The target is a cell wall hydrolase from Alphaproteobacteria.

Target sequence: MKFKTKLQLAAIGLLFMAHLGAWLYWKHNVEWAARVAWGEARGEPDDGMHAVLNVMMNRKRDPRFPDSLSGVARQPYQFSANNRNDPNKPKLDAVSDKDPQFRRAQWLATFAQMGLLWDITDGATFYHSKGIERPEFLADAEVSAIIGSHVFYVDDQN

Starting binder sequence: MEEKFNIEEFLKTLTEEEKDEFEEFIDSKMGYESTGAGYSFNISMKELKKIMDEWIEKQKKKQ

This is the structural model for those sequences.
């Protein structure tokens, strides 16, 4: 085998390993976004998990937040279903592909990672359950959507 | 000179029991029943820092 052919094969191998690594990282992002969205909004109308994923996408694009879906989804105390003591946390950690709502969350998160999940929240970066009053830090924020059991806000503080 | 707020570095300084206590403290400040069934929220990093600073001050008074 000629020296140039060995270099060509080595370059192809490195490109393959780089693409494999990028694909595994891509899957990691989809997995965490799906788990957290499922934990936050499973059992709501289909739009519930969609809207939660839109908040993650809007945050990912905002320099104030982590620049990956997994980083946004796992940011401490930002999605309460992923908090250590939240009743949803054990379920979120245990859920598998056997759950139809989790499979739906995975499809929605895949579209979000691809940049193809359209935004039904009109740019929201915060939300809370309808069952609690508007938090004080959102006192001046604008409601941009009400979807499922959540009220969505555009952050005017940047 | 401004110190950057880093909740993840702060959490690394806590025991597992302290992490549980801190989470309960956050929930109480948000006016949220800790049972949590069906309730969710996002908290701003500014508000989270305020809560963290208050919790740290309470821990110093226990000493």
């Amino acid at each position: 085998m000629k020296f140039k052919t060995k270099l060509q094969l080595a370059a192809i191998g490195l490109l393959f390993m780089a693409h494999l690594g990028a694909w595994l990282y891509w899957k990691h992002n989809v997995e965490w976004a799906a788990r957290v969205a499922w934990g936050e909004a499973r059992g709501e109308p289909d739009d519930g998990m969609h809207a939660v994923l839109n908040v993650m996408m809007n945050r990912k694009r905002d320099p104030r937040f982590p620049d990956s879906l997994s980083g946004v989804a796992r940011q401490p105390y930002q999605f309460s279903a992923n908090n250590r003591n939240d009743p949803n946390k054990p379920k979120l950690d245990a859920v598998s592909d056997k759950d139809p709502q989790f499979r739906r969350a995975q499809w929605l998160a895949t579209f979000a990672q691809m940049g193809l999940l359209w935004d039904i929240t009109d740019g929201a970066t915060f939300y809370h359950s309808k069952g609690i009053e508007r938090p004080e830090f959102l006192a001046d924020a604008e409601v941009s959507a009400i979807i499922g059991s959540h009220v969505f806000y555009v952050d005017d503080q940047n | 000179m401004e110190e950057k707020f880093n909740i993840e570095e702060f959490l690394k300084t806590l025991t597992e029991e302290e992490k549980d206590e801190f989470e309960e403290f956050i929930d109480s400040k948000m006016g949220y029943e800790s049972t949590g069934a069906g309730y969710s929220f996002n908290i701003s990093m500014k508000e989270l820092k305020k809560i963290m600073d208050e919790w740290i001050e309470k821990q110093k008074k226990k000493q």

Every structure and every effect on binding described here is a computational prediction, not a measurement.

The first step combines E8K, N42Q and M45F, and predicted binding is essentially unchanged. In the binder's first helix, K8 rests against target P76 as the glutamate did. In its loop, Q42 still hydrogen-bonds to the backbone of target Q78 and Y127, trading a main-chain bond with Y127 for a bond to R59. F45, in the third helix, settles against target F65, Q75 and Q78. Gains and losses may cancel, and the starting design remains the baseline.

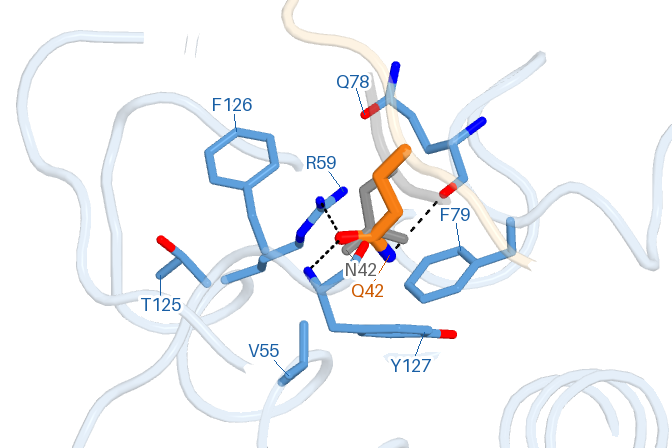
N42Q near target R59, Q78, F126 and Y127, with the old side chain in gray, the new one in orange and target residues in blue. Dashes in these pictures mark polar contacts in a single prediction; only those that persist from model to model count as bonds in the text.

E16R and D20T, both in the second helix, are expected to hurt. The original acids each form a salt bridge with target R84. R16 instead brings a positive charge near that arginine, while T20 offers it only a hydrogen bond and leaves target N85. The loss of charge complementarity is the likely cause, and the pair is dropped.

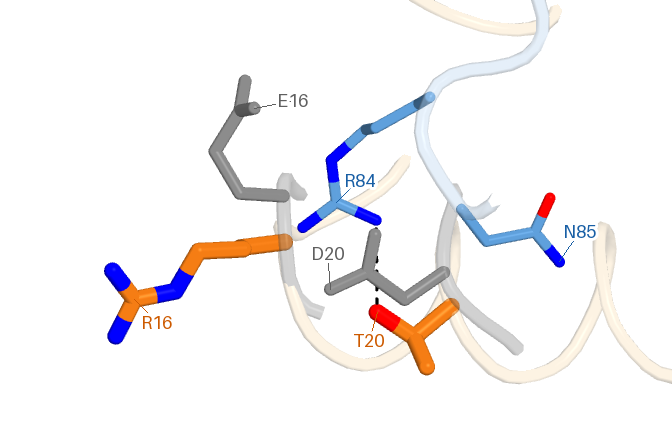
E16R and D20T beside target R84 and N85.

With E8M and F22L, predicted binding is weaker. In the baseline, binder E8 lies against target P76, and F22, in the second helix, against target Y77. The variant cannot be placed reliably, so its contacts are unknown. Leucine may cover the tyrosine less well than an aromatic ring does, but either mutation could be responsible.

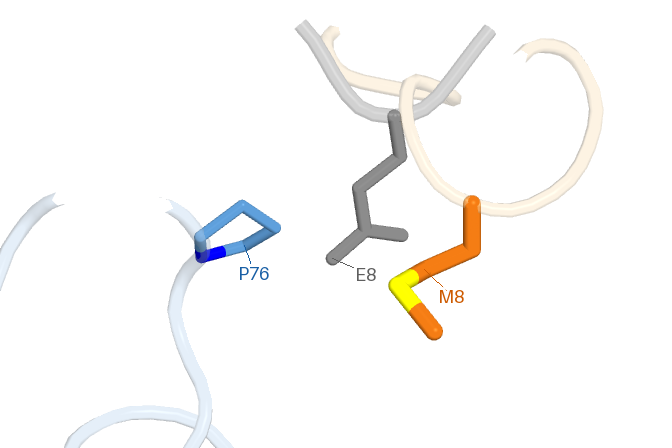
E8M next to target P76.

The next variant, E8Q with E23R, is expected to be a weaker binder. Binder E23 normally fits against target Y77, N83, R84 and N85, hydrogen-bonding to the backbone of the last two. No dependable arrangement emerges for the variant. An arginine side chain cannot accept hydrogen bonds as glutamate does and might be repelled by R84, though E8Q, beside target P76, may also contribute.

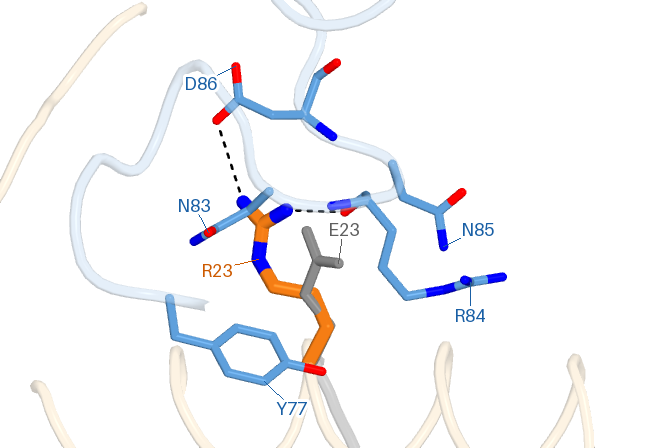
E23R among target Y77, N83, R84, N85 and D86.

When the loop receives I43M and S44V, the modelled interface deteriorates. Binder I43 had touched target Y77 and formed a backbone hydrogen bond with Q78, while S44 lay against target F126 and F137. The variant's position is uncertain, so it is only conjecture that a flexible methionine or a branched valine fits this stretch poorly.

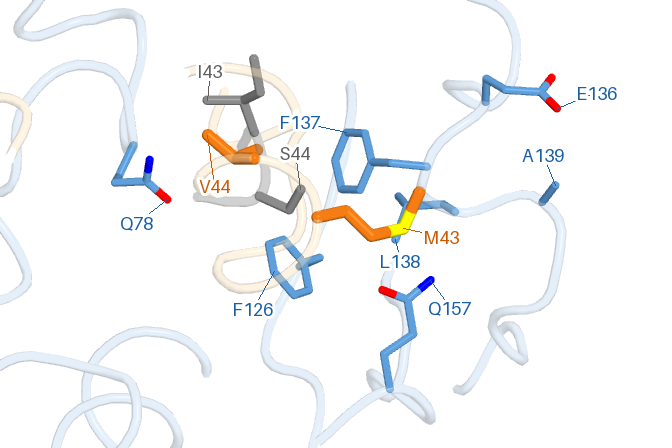
I43M and S44V, with the variant laid onto the earlier design's pose, near target Q78, F126 and F137.

Together, E23S and I26A in the second helix are expected to hurt. Both original side chains contact target Y77, and E23 also reaches the backbone of target R84 and N85. Shortening them plausibly uncovers the tyrosine and puts that backbone out of reach, although there is no trustworthy model of the complex to confirm it.

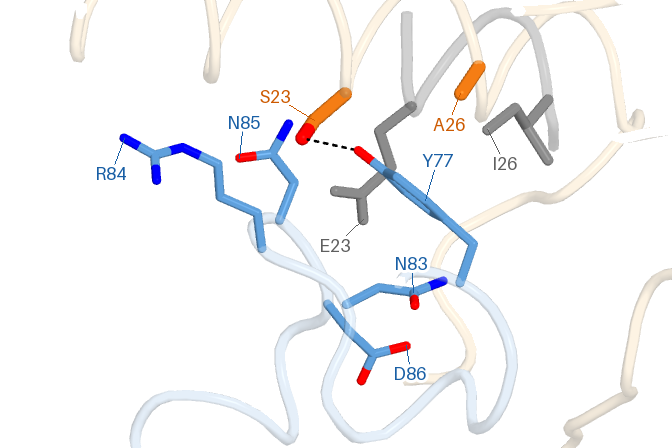
E23S and I26A with target Y77 and the stretch from N83 to D86.

F22W, I26T and Y32E give weaker predicted binding. The first two alter the binder's hydrophobic contact with target Y77, one adding bulk and the other polarity. The third removes a loop ring that leans on target I132. This variant also finds no well-defined placement, and the three effects cannot be separated.

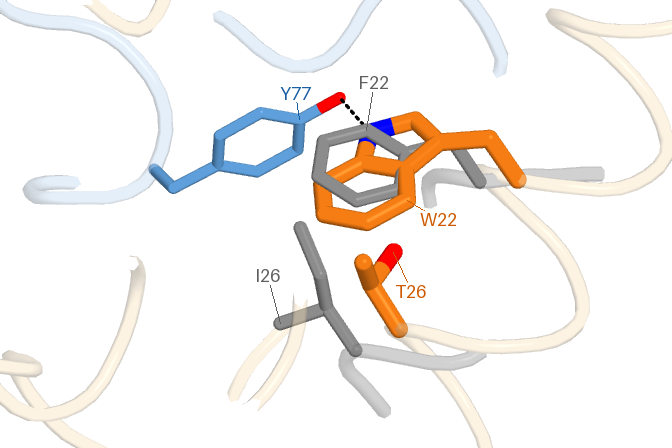
F22W and I26T around target Y77.

K19R with E47A leaves predicted binding about the same. In the second helix, R19 stays against target R84, like charge beside like charge. In the third, A47 still touches target F137, suggesting that this contact needs no carboxylate. Binder E23 gives up its bonds to the target backbone for one to Y77, and binder D27 gains one to target N85. The starting design is still the baseline.

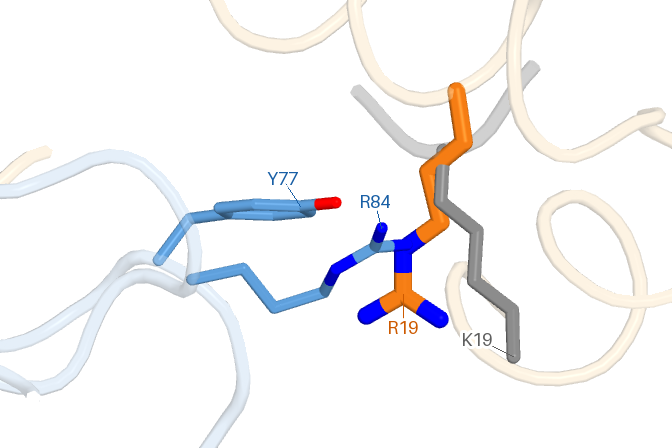
K19R beside target Y77 and R84.

With Y32K, I43V and E47A, the modelled interface improves. Binder position 32 exchanges its contact with target I132 for a salt bridge to D86. V43 retains the contacts with target Y77 and Q78 and adds F137, which A47 also touches, and binder S44 gains a hydrogen bond to target N158. The new charge pair and the fit around F137 are both plausible contributors. All three mutations enter the baseline.

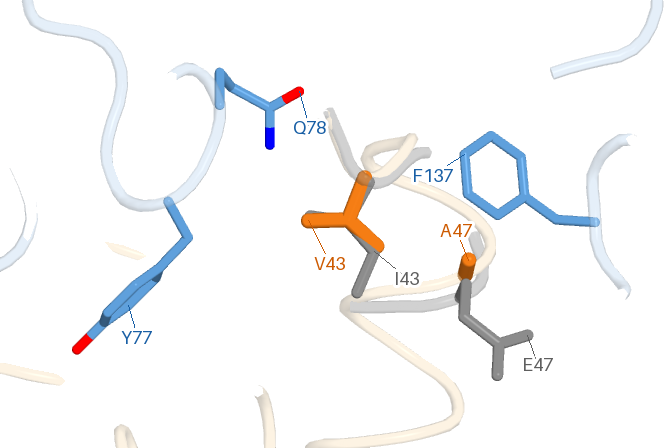
I43V and E47A near target Y77, Q78 and F137.

Against this new baseline, E23Q with F41L is expected to be a weaker binder. Q23 keeps its neighbours but no longer hydrogen-bonds to the backbone of target R84 and N85. In the loop, L41 stays on target I132 while its side chain shifts from S80 toward P135, and the salt bridge from binder K32 disappears. Losing the charge at 23, the ring at 41, or both could explain the result.

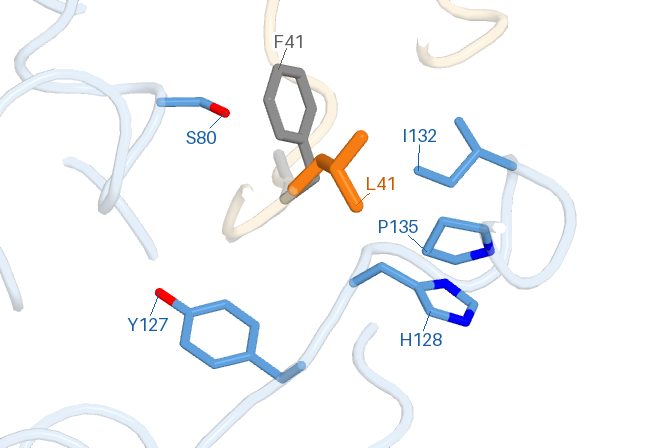
F41L among target S80, H128, I132 and P135.

L11S and G31Y make little difference to predicted binding and are not kept. In the first helix, the small serine largely gives up leucine's contact with target P76 and Y77, while Y31 in the loop comes to rest on target I132, perhaps in compensation. The salt bridge between binder K32 and target D86 is also lost, so it does not appear indispensable.

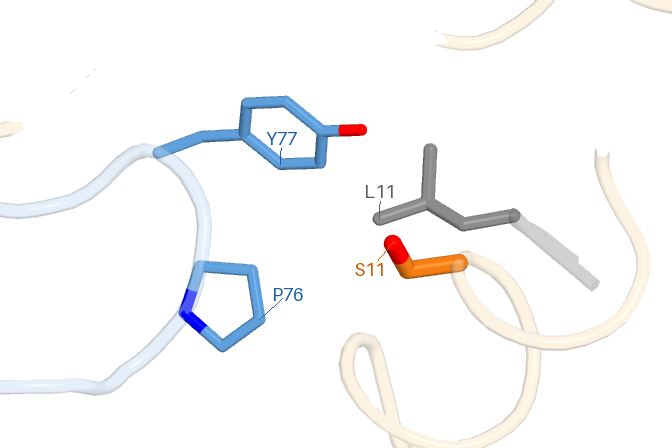
L11S beside target P76 and Y77.

The pair K19R and V43L is expected to help. R19 sits against target R84 much as the lysine did. L43 keeps target F137, leaves Y77, and forms a backbone hydrogen bond with R59 in place of Q78, while binder E23 gains a bond to Y77. Since K19R was part of a neutral step earlier, leucine is the likelier contributor, though it is not tested alone. Both are carried forward.

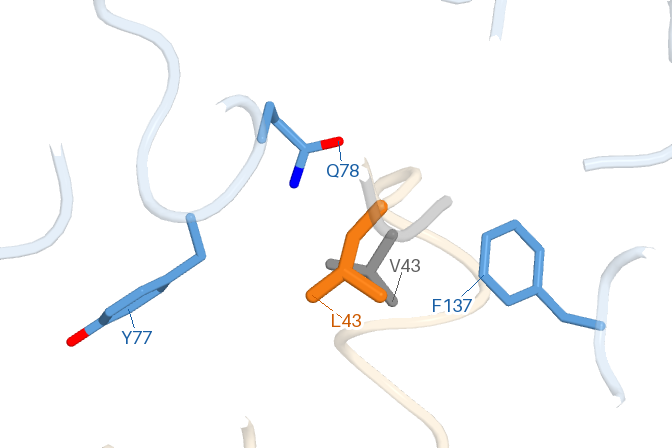
V43L with target Y77, Q78 and F137.

Predicted binding is much weaker with R19D and F41L. D19 turns a like-charge contact with target R84 into a salt bridge, which ought to be favorable. L41, however, loses the ring's contacts with target S80 and H128, along with the main-chain pairing to S80. As F41L has now appeared in two unfavorable variants, a reasonable inference is that this site prefers a flat aromatic side chain.

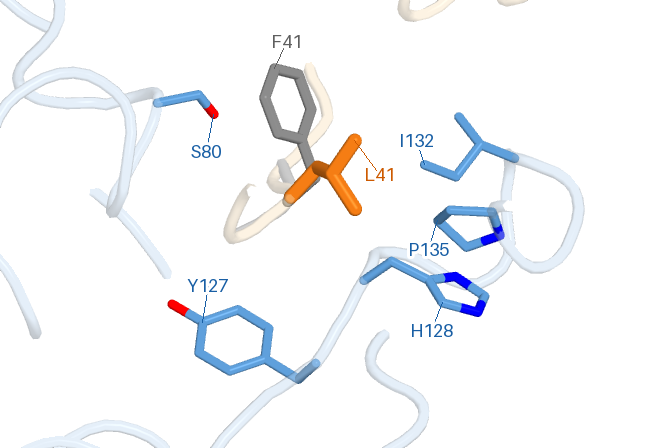
F41L near target S80, Y127, H128, I132 and P135.

Three loop mutations, K32Y, A37H and N42P, make the modelled interface deteriorate sharply. Y32 loses the salt bridge to target D86 and finds no lasting partner, and H37 leaves target P87 to graze D86. P42 remains against target F126 and Y127 but lacks the asparagine's hydrogen bonds to Q78 and Y127. Proline has neither a side-chain amide nor a backbone NH, which probably explains part of the decline.

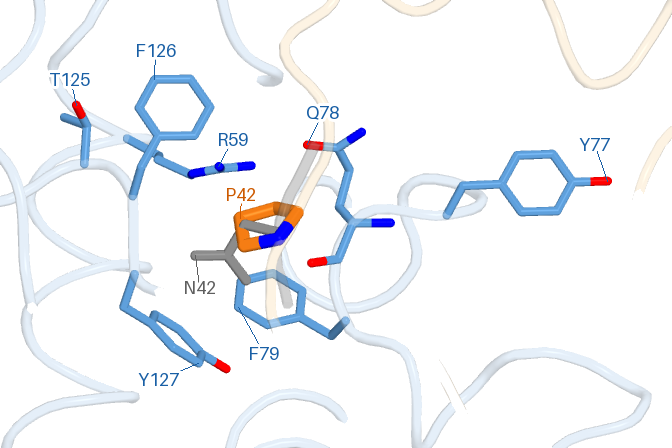
N42P among target R59, Q78, F126 and Y127.

L11F with K32E is expected to hurt considerably. Despite its size, F11 only brushes target Y77, where leucine sat closely. E32 makes no stable contact, as might be expected of an acid replacing the partner of target D86. Binder I7 and F22 also lose Y77, suggesting that the larger ring disturbs the hydrophobic cluster around it.

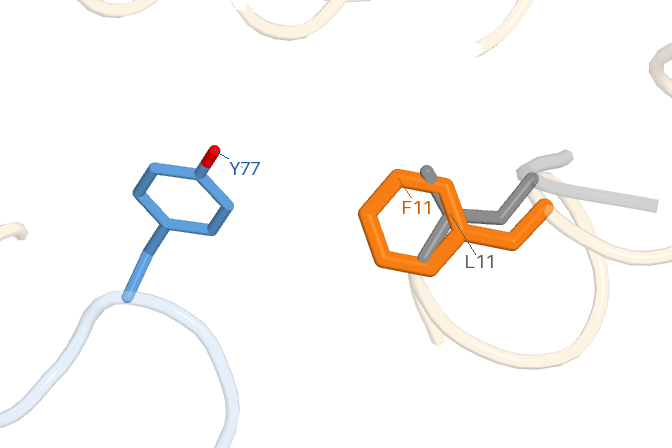
L11F next to target Y77.

In the third helix, M45Y and A47I yield what is expected to be a much weaker binder. Y45 keeps target Q75 but exchanges Q78 for P66, and I47 touches target N158 as well as F137. These local changes hardly explain so large an effect. The added bulk may displace the binder's loop, since S40 loses its main-chain bond with target S129 and Y39 loses contact with the same residue.

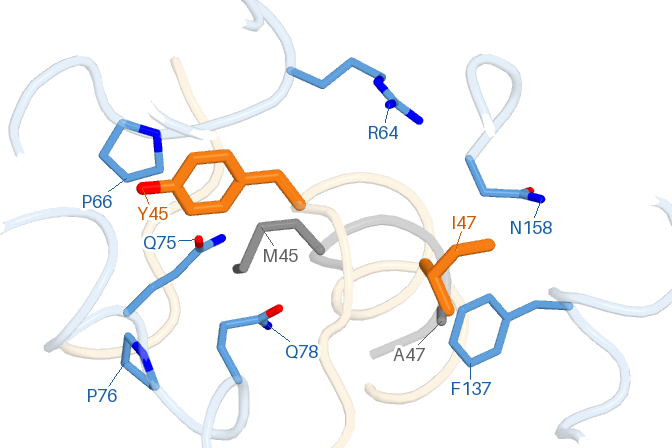
M45Y and A47I near target P66, Q75, Q78, F137 and N158.

With F41Y and L43I, predicted binding is weaker. Y41 reproduces the phenylalanine's contacts with target S80, H128 and I132. I43 gains target Y77 and Q78, and its backbone hydrogen bond moves from R59 to Q78. The visible change is thus at position 43, but the contacts do not make clear why it would be unfavorable.

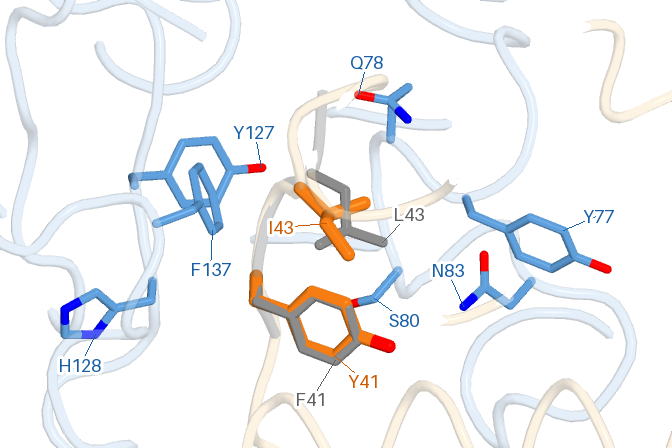
F41Y and L43I with target Y77, Q78, S80, H128 and F137.

Combining G36E with F41Y gives stronger predicted binding. Y41 again preserves the aromatic contacts. E36, replacing a loop glycine with no settled partner, only skims target P87, but its neighbour A37 gains a backbone hydrogen bond to target N88. Removing a glycine may steady the loop, though neither mutation is isolated. The result also points to L43I as the likelier liability in the previous step. Both G36E and F41Y join the baseline.

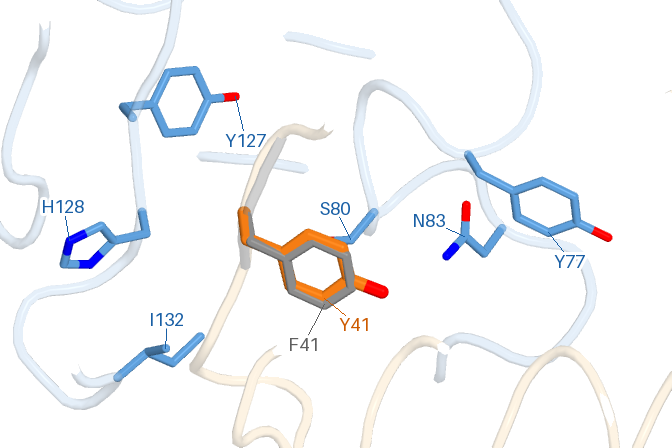
F41Y among target S80, Y127, H128 and I132.

With D20E and Y41M, the modelled interface deteriorates markedly. Although its charge is unchanged, the longer E20 loses the salt bridge to target R84 and the hydrogen bond to N85. M41 still touches target H128 and I132 and reaches P135, but it no longer lies against S80 or pairs with it main chain to main chain. Both the acid's length and the ring's shape may matter, and neither mutation is kept.

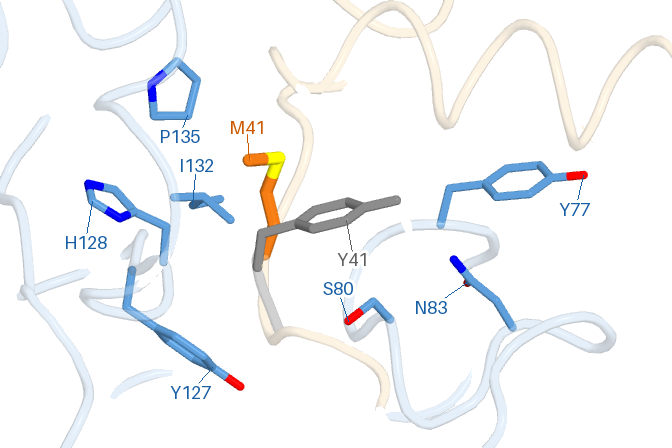
Y41M near target S80, H128, I132 and P135.

The best design overall carries K19R, Y32K, G36E, F41Y, I43L and E47A relative to the start. It is expected to be a much stronger binder than the starting design, and its interface is modelled with confidence.

Final binder sequence: MEEKFNIEEFLKTLTEEERDEFEEFIDSKMGKESTEAGYSYNLSMKALKKIMDEWIEKQKKKQ

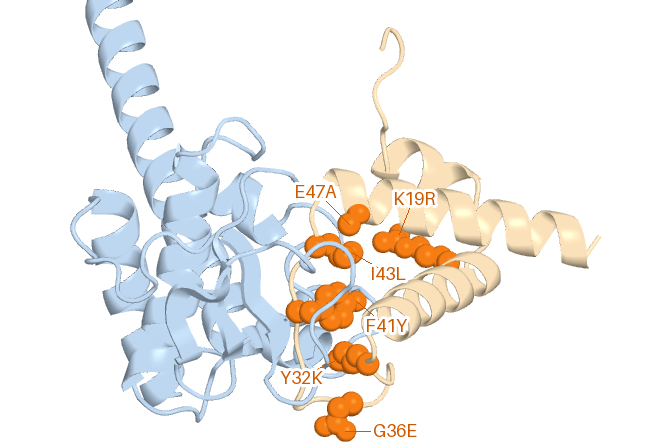
The whole final complex, with the target in pale blue, the binder in pale orange and the side chains that differ from the start as orange spheres.

The predictions favor a binder whose loop hydrogen-bonds to the target's backbone while its helices surround target Y77. Because the mutations come in groups, preferences at single positions are inferences. In the loop, binder S40 bonds to target E40, S129 and H150. Position 41 favors phenylalanine or tyrosine against target S80, H128 and I132, and position 42 an amide, asparagine or perhaps glutamine, that can bond to the backbone of target Q78 and Y127. The best design places leucine at 43 and alanine at 47 against target F137, lysine at 32 opposite target D86, and glutamate in place of glycine at 36.

On the helices, the predictions favor hydrophobic side chains at binder positions 7, 11, 22, 26 and 48 around target Y77, although serine at 11 is tolerated alongside G31Y. They also favor the binder's acids E16, D20 and E23 facing target R84 and N85, where reach appears to matter as well as charge.

The changes to avoid are those that accompany weaker predicted binding: replacing those acids, putting leucine or methionine at 41, proline at 42 or an acid at 32, altering F22 or I26, and enlarging 45 and 47 together. An added salt bridge or a larger side chain is no guarantee of a better modelled interface when the loop's backbone hydrogen bonds are lost in the same step.